The target is a Nudix hydrolase domain-containing protein from Dothideomycetes.

Target sequence: MTEAERPKIGVGVIIHDNAGNIVMGERAGSHGAGTLQCPGGHLEYGESFAETAAREVLEETGLEVGNIKFLTATNDVFGEGKHYVTIFVTCTITGDNKTPMPMEPHKCAAWSWIPWTQMWAWAGEQAKAEQEGKEVQKNLFLPLVNLWREYPEMKDALVGR

Starting nanobody, numbered sequentially along the chain: EVQLVESGGRLVRTGGSLRLSCAASGRTSDAPHYGWFRQAPGKEREVVAAINVKSGSTWHADFVKGRFTISRDNAKNTVYLQMNSLKPEDTAVYYCAAMVWNKETRRPGQYWGQGTQVTVSS

Structure prediction before any mutation:
């Protein structure tokens, strides 16, 4: 018999441009492949959330970010033995390079700037479609849908940031 | 902890070709991500191309696709930018940069070379 598995901790990084747009890309090569995500990855032993965010963003996009602030956490049960608590943080680009580059294309082959309001609308459409057994045009990575479900006040999360 | 030296910039005619070199030294084992950037007078610095020297993955900005190619020689710790079909609009100082995660301090770092001037004449 194996020991019961425990949830892992992920950090999802909302990189915004102070105009309501965030960096998103299509996920590949792991759970949730084919869905649209923010950059991010596992919390490693001894890291703060901000350190994880800065590291994963640099590795995946080549961007240097700062002004990293905790937003919220979601409880994300993917099934098939995958369960994460996702820590969402917001941040801005502080380095000279403003272009997110797909530095790990096997995990994500392209990054784009997407309006937060568009992401929020897609999350709502997906949540409703799942409840009704319907398909959606754009599938988001589960933690973003759960962000919509669990925290409706986050529709305006980037206002004043 | 990474030192970068660009070379190869010069005056070339429109339609010509040029190869830039970026020699890396110092603590290069921690620096898998390199980029070429350019800055024309009065303009912001913009990324031209990027490479992960560990995986070999590359990316090129749309305005140079089909004309410029980033590459590497890991034995020499050198990153190159092959520039073909040059236009006057390509006139700029070209910079090499390394994007590094420092595991000991848990901080990102960007290391820049001094730049090399490329001038494309009509």
């Amino acid at each position: 018999m194996t020991e019961a598995e425990r949830p892992k901790i992920g950090v999802g990084v909302i990189i915004h441009d102070n105009a309501g747009n965030i960096v998103m890309g299509e996920r590949a090569g792991s759970h949730g492949a084919g869905t649209l995500q923010c950059p991010g990855g596992h919390l490693e032993y001894g890291e703060s959330f901000a350190e994880t965010a800065a590291r994963e963003v640099l590795e995946e996009t080549g961007l240097e970010v700062g002004n990293i602030k905790f937003l919220t956490a979601t409880n994300d049960v993917f099934g098939e033995g995958k369960h994460y608590v996702t820590i969402f943080v917001t941040c801005t680009i502080t380095g000279d390079n403003k272009t997110p580059m797909p530095m790990e294309p096997h995990k994500c082959a392209a990054w784009s700037w997407i309006p937060w309001t568009q992401m929020w609308a897609w999350a709502g459409e997906q949540a409703k479609a799942e409840q009704e057994g319907k398909e959606v045009q754009k599938n988001l990575f589960l933690p973003l849908v759960n962000l919509w479900r669990e925290y409706p006040e986050m529709k305006d999360a980037l206002v004043g940031r | 902890e990474v030192q970068l030296v660009e070379s190869g910039g010069r005056l070339v005619r429109t339609g010509g070709s040029l190869r830039l070199s970026c020699a890396a030294s110092g603590r290069t084992s921690d620096a898998p991500h390199y980029g070429w950037f350019r800055q024309a007078p009065g303009k912001e610095r913009e990324v031209v191309a990027a490479i992960n020297v560990k995986s070999g993955s590359t990316w090129h900005a749309d305005f140079v696709k089909g004309r410029f190619t980033i590459s590497r020689d890991n034995a020499k710790n050198t990153v190159y930018l092959q520039m073909n079909s040059l236009k006057p609009e390509d006139t700029a100082v070209y910079y090499c940069a390394a994007m590094v995660w420092n595991k000991e301090t848990r901080r990102p770092g960007q290391y820049w070379g001094q730049g090399t001037q490329v001038t494309v004449s009509s």

All structures and binding outcomes here are predictions, with no affinity measurements behind them.

The first variant, R106S, is expected to be a weaker binder than the starting nanobody. Arg106 in CDR3 forms a salt bridge with the target's Glu51 and a hydrogen bond to the backbone of its Gly46. Serine still touches and hydrogen-bonds to Glu51, but it has no charge and loses the Gly46 bond, which probably accounts for the drop. Arginine stays.

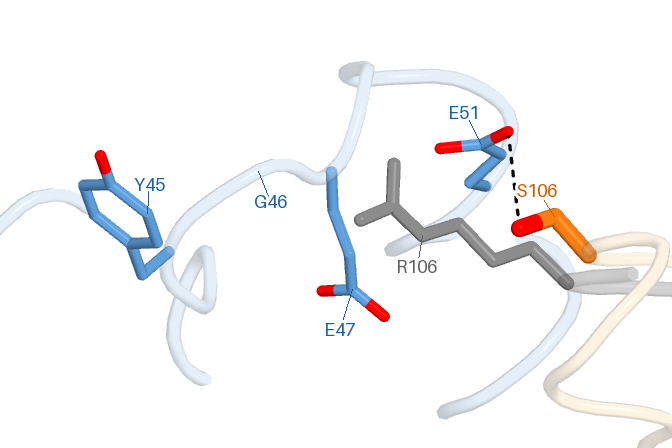
R106S, with the old side chain in gray, the new one in orange, and target residues Tyr45, Gly46, Glu47 and Glu51 in blue. Only one of the repeated predictions is pictured each time, with dashes for its possible hydrogen bonds; some don't hold up in repeat predictions, and the text doesn't count them.

H33E+N52V is expected to make a much weaker binder and is dropped. In CDR1, His33 rests against the target's Glu59 and Met103, whereas glutamate keeps only Met103. In CDR2, Val52 makes fuller contact with that methionine than asparagine does. Repulsion between the new glutamate and target Glu59 is a plausible cause, though the two substitutions cannot be judged separately.

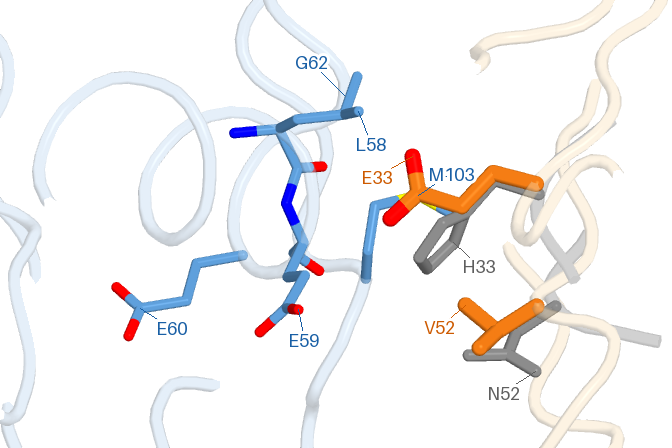
H33E+N52V beside target residues Leu58, Glu59 and Met103.

With W101Y+P108I, both in CDR3, the expected result is a much weaker binder. Trp101 lies across Glu51, Ala54, Arg55 and Leu58 on a target helix. The smaller tyrosine keeps only Arg55 of these and adds a hydrogen bond to target Glu47. Meanwhile, Ile108 contacts the target's Ala54 and Leu58 instead of Glu64, where proline sits. Losing the broad indole ring, proline's backbone constraint, or both could be responsible, and neither substitution is kept.

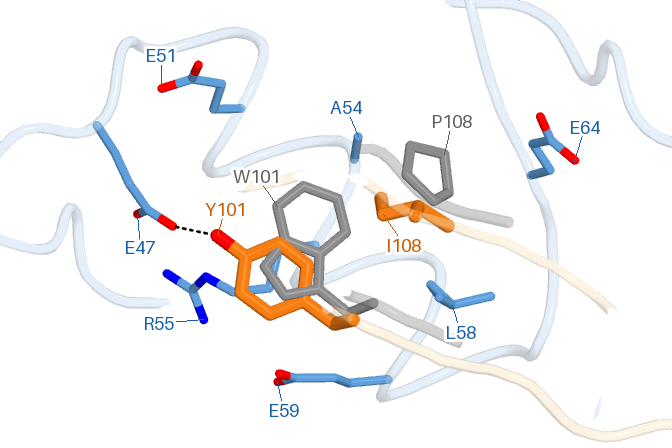
W101Y+P108I with target residues Glu47, Ala54, Arg55, Leu58 and Glu64.

N52L+R106G is expected to be a weaker binder than the parent sequence, which remains the starting one. Leu52, like asparagine, only grazes target Met103. Gly106 gives up both the salt bridge to target Glu51 and the bond to Gly46. That looks like the larger change, and a new hydrogen bond from the binder's His33 to the backbone of target Leu58 apparently does not make up for the pair.

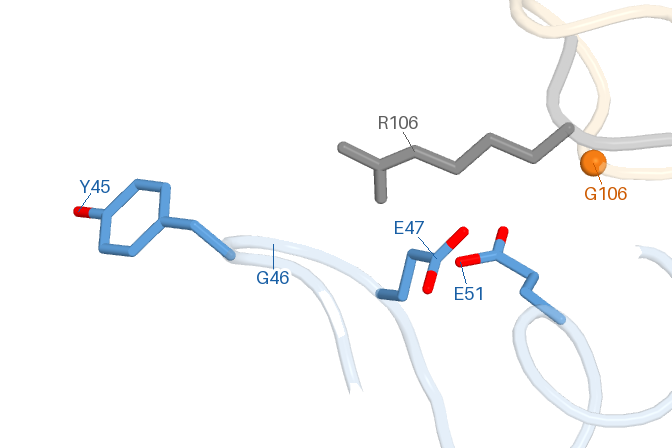
R106G near target residues Gly46, Glu47 and Glu51.

R106L is also expected to give a weaker binder, so it is set aside. Leucine still lies against target Glu51, but a hydrocarbon side chain can form neither of arginine's polar interactions. This suggests that filling the space beside this acidic patch is not enough.

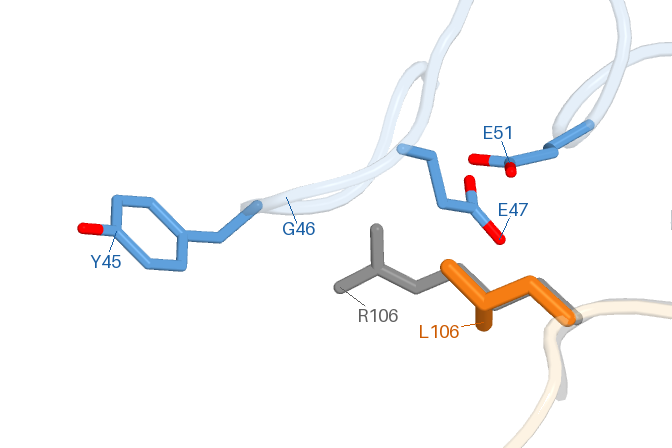
R106L facing target residues Gly46, Glu47 and Glu51.

For V100F in CDR3, the expectation is a weaker binder, and the parent sequence is unchanged. Valine and phenylalanine both make only glancing contact with target Leu58, while the binder's neighboring Met99 gains a contact with target Met101. These contacts do not explain the loss.

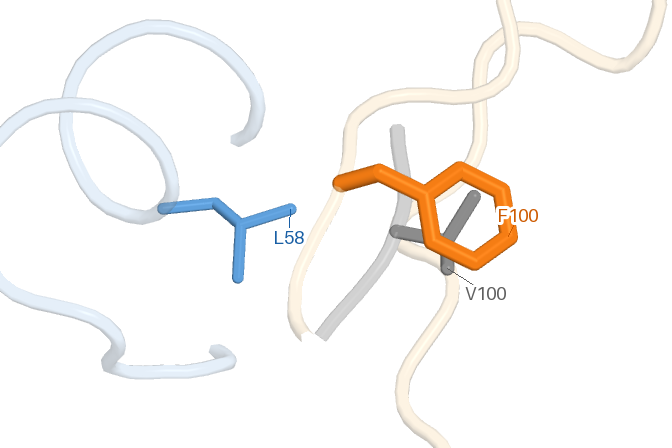
V100F next to target Leu58.

V100T is expected to be a stronger binder and becomes the parent sequence. Threonine has about the size and branching of valine, with a hydroxyl replacing one methyl, and it too hardly reaches target Leu58. The differences appear elsewhere: the binder's His33 gains hydrogen bonds to the backbone of target Leu58 and Glu59, and its Met99 comes off Leu58. The benefit may therefore be indirect, through how the loops settle against the helix.

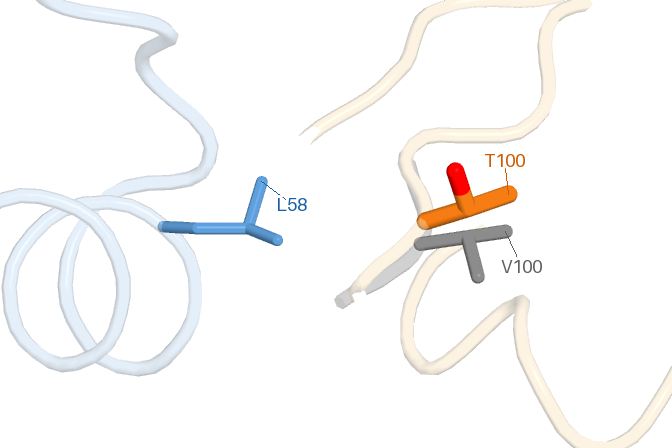
V100T next to target Leu58.

Adding P32N+M99A gives what is expected to be a stronger binder again, and both are carried forward. In CDR1, Asn32 sits against target Leu58, which proline only brushes. In CDR3, shortening Met99 to alanine removes its contact with target Gly62. The binder's His33 takes over that contact but loses its two backbone hydrogen bonds. The loops may fit better overall, but neither substitution can be credited alone.

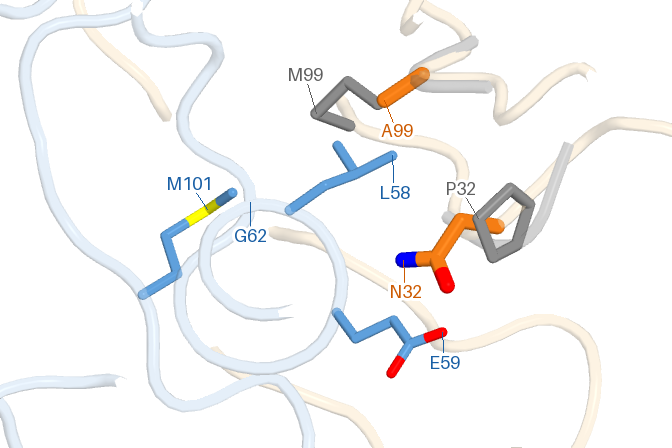
P32N+M99A among target residues Leu58, Glu59, Gly62 and Met101.

P108L+G109A is expected to be a much weaker binder than this new parent sequence and is discarded. Leu108 keeps the contact with target Glu64 and adds Leu58, while Ala109 has no consistent partner. Elsewhere, the binder's His33 loses target Gly62 and Met103, and its Asn52 loses a hydrogen bond to the Met103 backbone. There are gains too, including a salt bridge from binder Arg45 to target Asp96. Proline and glycine have unusual backbone preferences, so replacing both may distort CDR3.

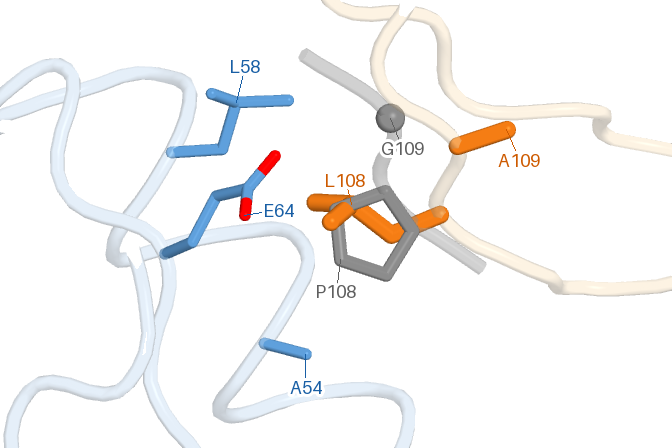
P108L+G109A with target residues Ala54, Leu58 and Glu64.

A much weaker binder is expected from N32Y+R106Y, so the parent sequence stands. Tyr32 reaches target Glu59 as well as Leu58. Tyr106 stays against the target's Glu47 and Glu51, but without the salt bridge or the bond to Gly46. Earlier variants make position 106 the likelier cause.

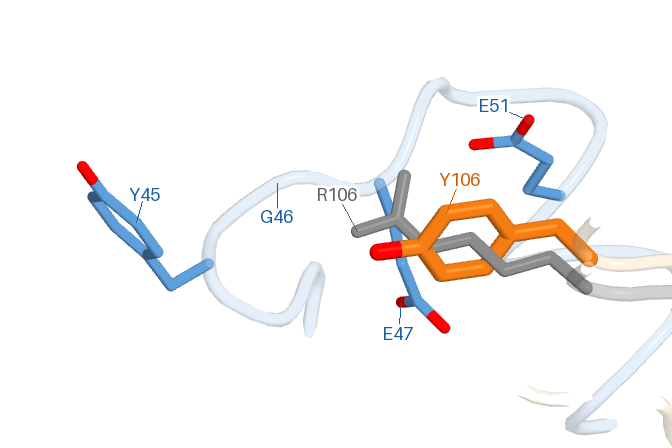
R106Y beside target residues Gly46, Glu47 and Glu51.

R106Y alone is likewise expected to be a much weaker binder and is not kept. Here tyrosine contacts only target Glu51, and the binder's framework Trp112 loses its contact with target Asp96. This substitution is thus enough for a large predicted loss without N32Y. Like serine and leucine, tyrosine presumably cannot stand in for arginine's long, positively charged side chain.

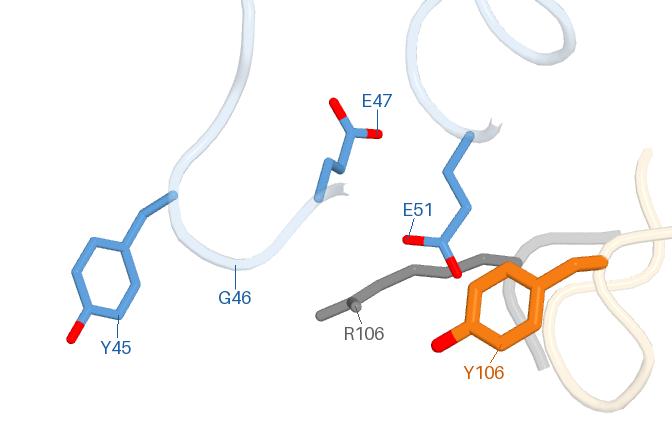
R106Y with target residues Tyr45, Gly46, Glu47 and Glu51.

N32Y+Q110E is expected to be a stronger binder, and it becomes the parent sequence. Tyr32 again spans target Leu58 and Glu59, and the binder's His33 leaves target Gly62 and recovers its hydrogen bonds to the backbone of those two residues. In CDR3, Gln110 only skims the target, whereas Glu110 settles against the target's Gly95 and Asp96 and hydrogen-bonds to the Asp96 backbone. This puts a negative charge near target Glu64 and Asp96, which would normally be unfavorable. The added contacts seem to outweigh that cost, although each substitution's share is unknown.

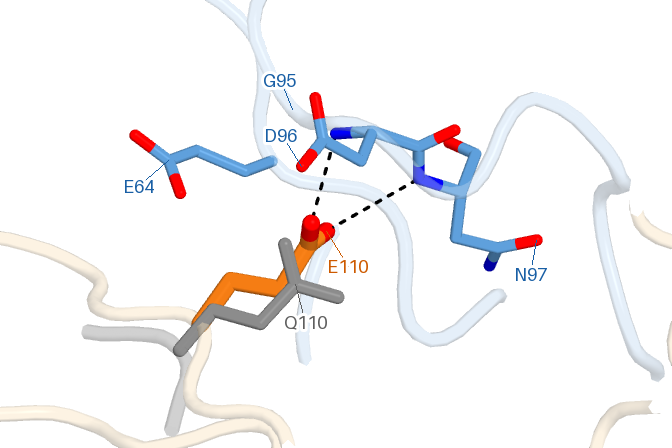
Q110E near target residues Glu64, Gly95, Asp96 and Asn97.

S57V+E110Q is expected to yield a much weaker binder and is rejected. Val57 in CDR2 touches target Pro105 just as serine does, while the restored Gln110 loses the close fit to target Gly95 and Asp96, including the backbone bond. New contacts elsewhere, among them a hydrogen bond from binder Tyr32 to target Glu59, do not rescue the variant. The result fits a useful role for Glu110, but valine could carry its own penalty.

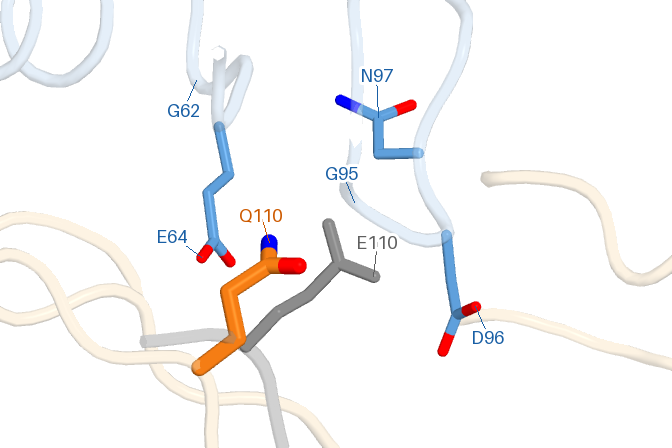
E110Q near target residues Glu64, Gly95, Asp96 and Asn97.

With H33F, the nanobody is expected to be a weaker binder, so histidine stays. Phenylalanine contacts the target's Gly62, Met101 and Met103, but it lacks ring nitrogens, and the hydrogen bonds to the Leu58 and Glu59 backbone disappear. The binder's Ser57 also comes away from target Pro105. A ring that can both pack and hydrogen-bond appears to suit this spot better than a purely hydrophobic one.

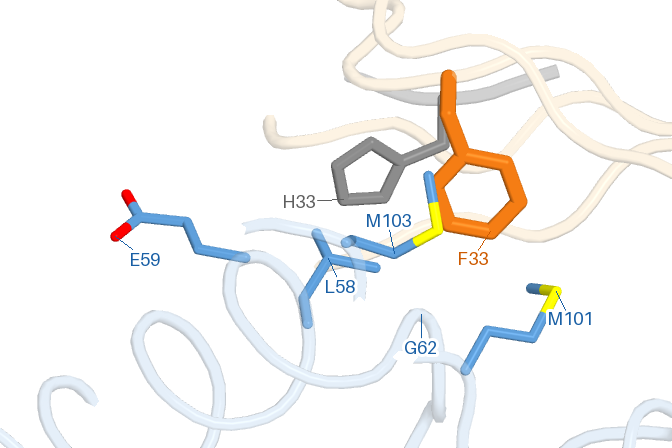
H33F among target residues Leu58, Glu59, Gly62, Met101 and Met103.

H33N+W101Y is expected to be a much weaker binder than the parent sequence and is not adopted. Asn33 keeps target Met103 but, although polar, reproduces neither of histidine's backbone bonds. Tyr101 holds target Arg55 and Leu58 while losing Ala54, which the binder's Pro108 now touches. Each smaller side chain covers less of the target, so both may contribute.

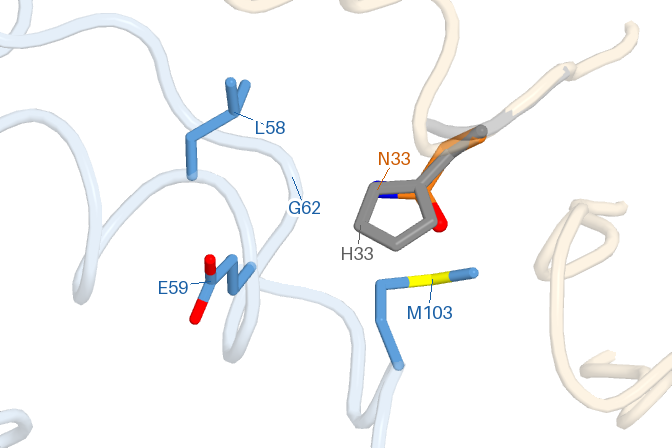
H33N with target residues Leu58, Glu59, Gly62 and Met103.

The best design overall is P32Y+M99A+V100T+Q110E relative to the starting nanobody. It is expected to be a much stronger binder than the start, and its interface is predicted with confidence.

Final sequence: EVQLVESGGRLVRTGGSLRLSCAASGRTSDAYHYGWFRQAPGKEREVVAAINVKSGSTWHADFVKGRFTISRDNAKNTVYLQMNSLKPEDTAVYYCAAATWNKETRRPGEYWGQGTQVTVSS

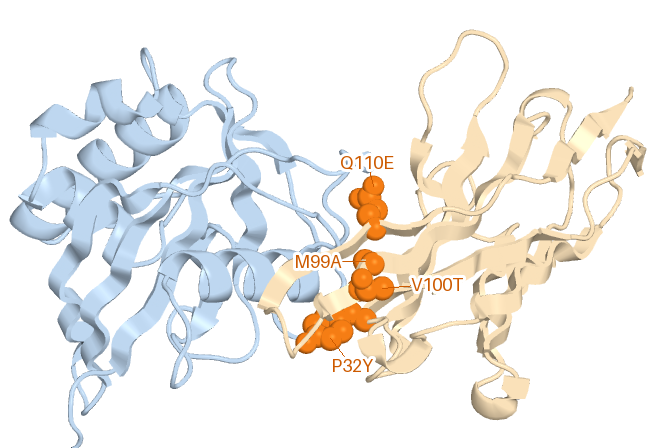
The whole final complex, with the target in pale blue, the binder in pale orange and the side chains that differ from the start as orange spheres.

For this target, the predictions most clearly favor arginine at binder position 106, where it pairs with target Glu51 and reaches the Gly46 backbone. Along the target helix, they favor His33 for its combination of packing and backbone hydrogen bonds, with Tyr32 beside it and the broad ring of Trp101 over target Ala54, Arg55 and Leu58. The rest of the preferred CDR3 has a small Ala99, a polar Thr100, the Pro108 and Gly109 pair, and Glu110 against the backbone of target Asp96. The evidence for positions 32, 99, 101 and 108 to 110 comes only from paired substitutions, so those preferences are less certain.

In the modelled complex, the binder's Val47, Ala50, Asn52, Ser57 and Trp59 cover the target loop from Thr99 to Pro105, largely through contacts with its methionines and prolines. The framework aromatics Phe37 and Trp112 meet target Asn97 and Asp96, respectively. The predictions argue against an uncharged residue at binder position 106 and against phenylalanine at 33 or 100. More tentatively, they disfavor glutamate or asparagine at 33, a smaller ring at 101, and replacing the proline and glycine at 108 and 109.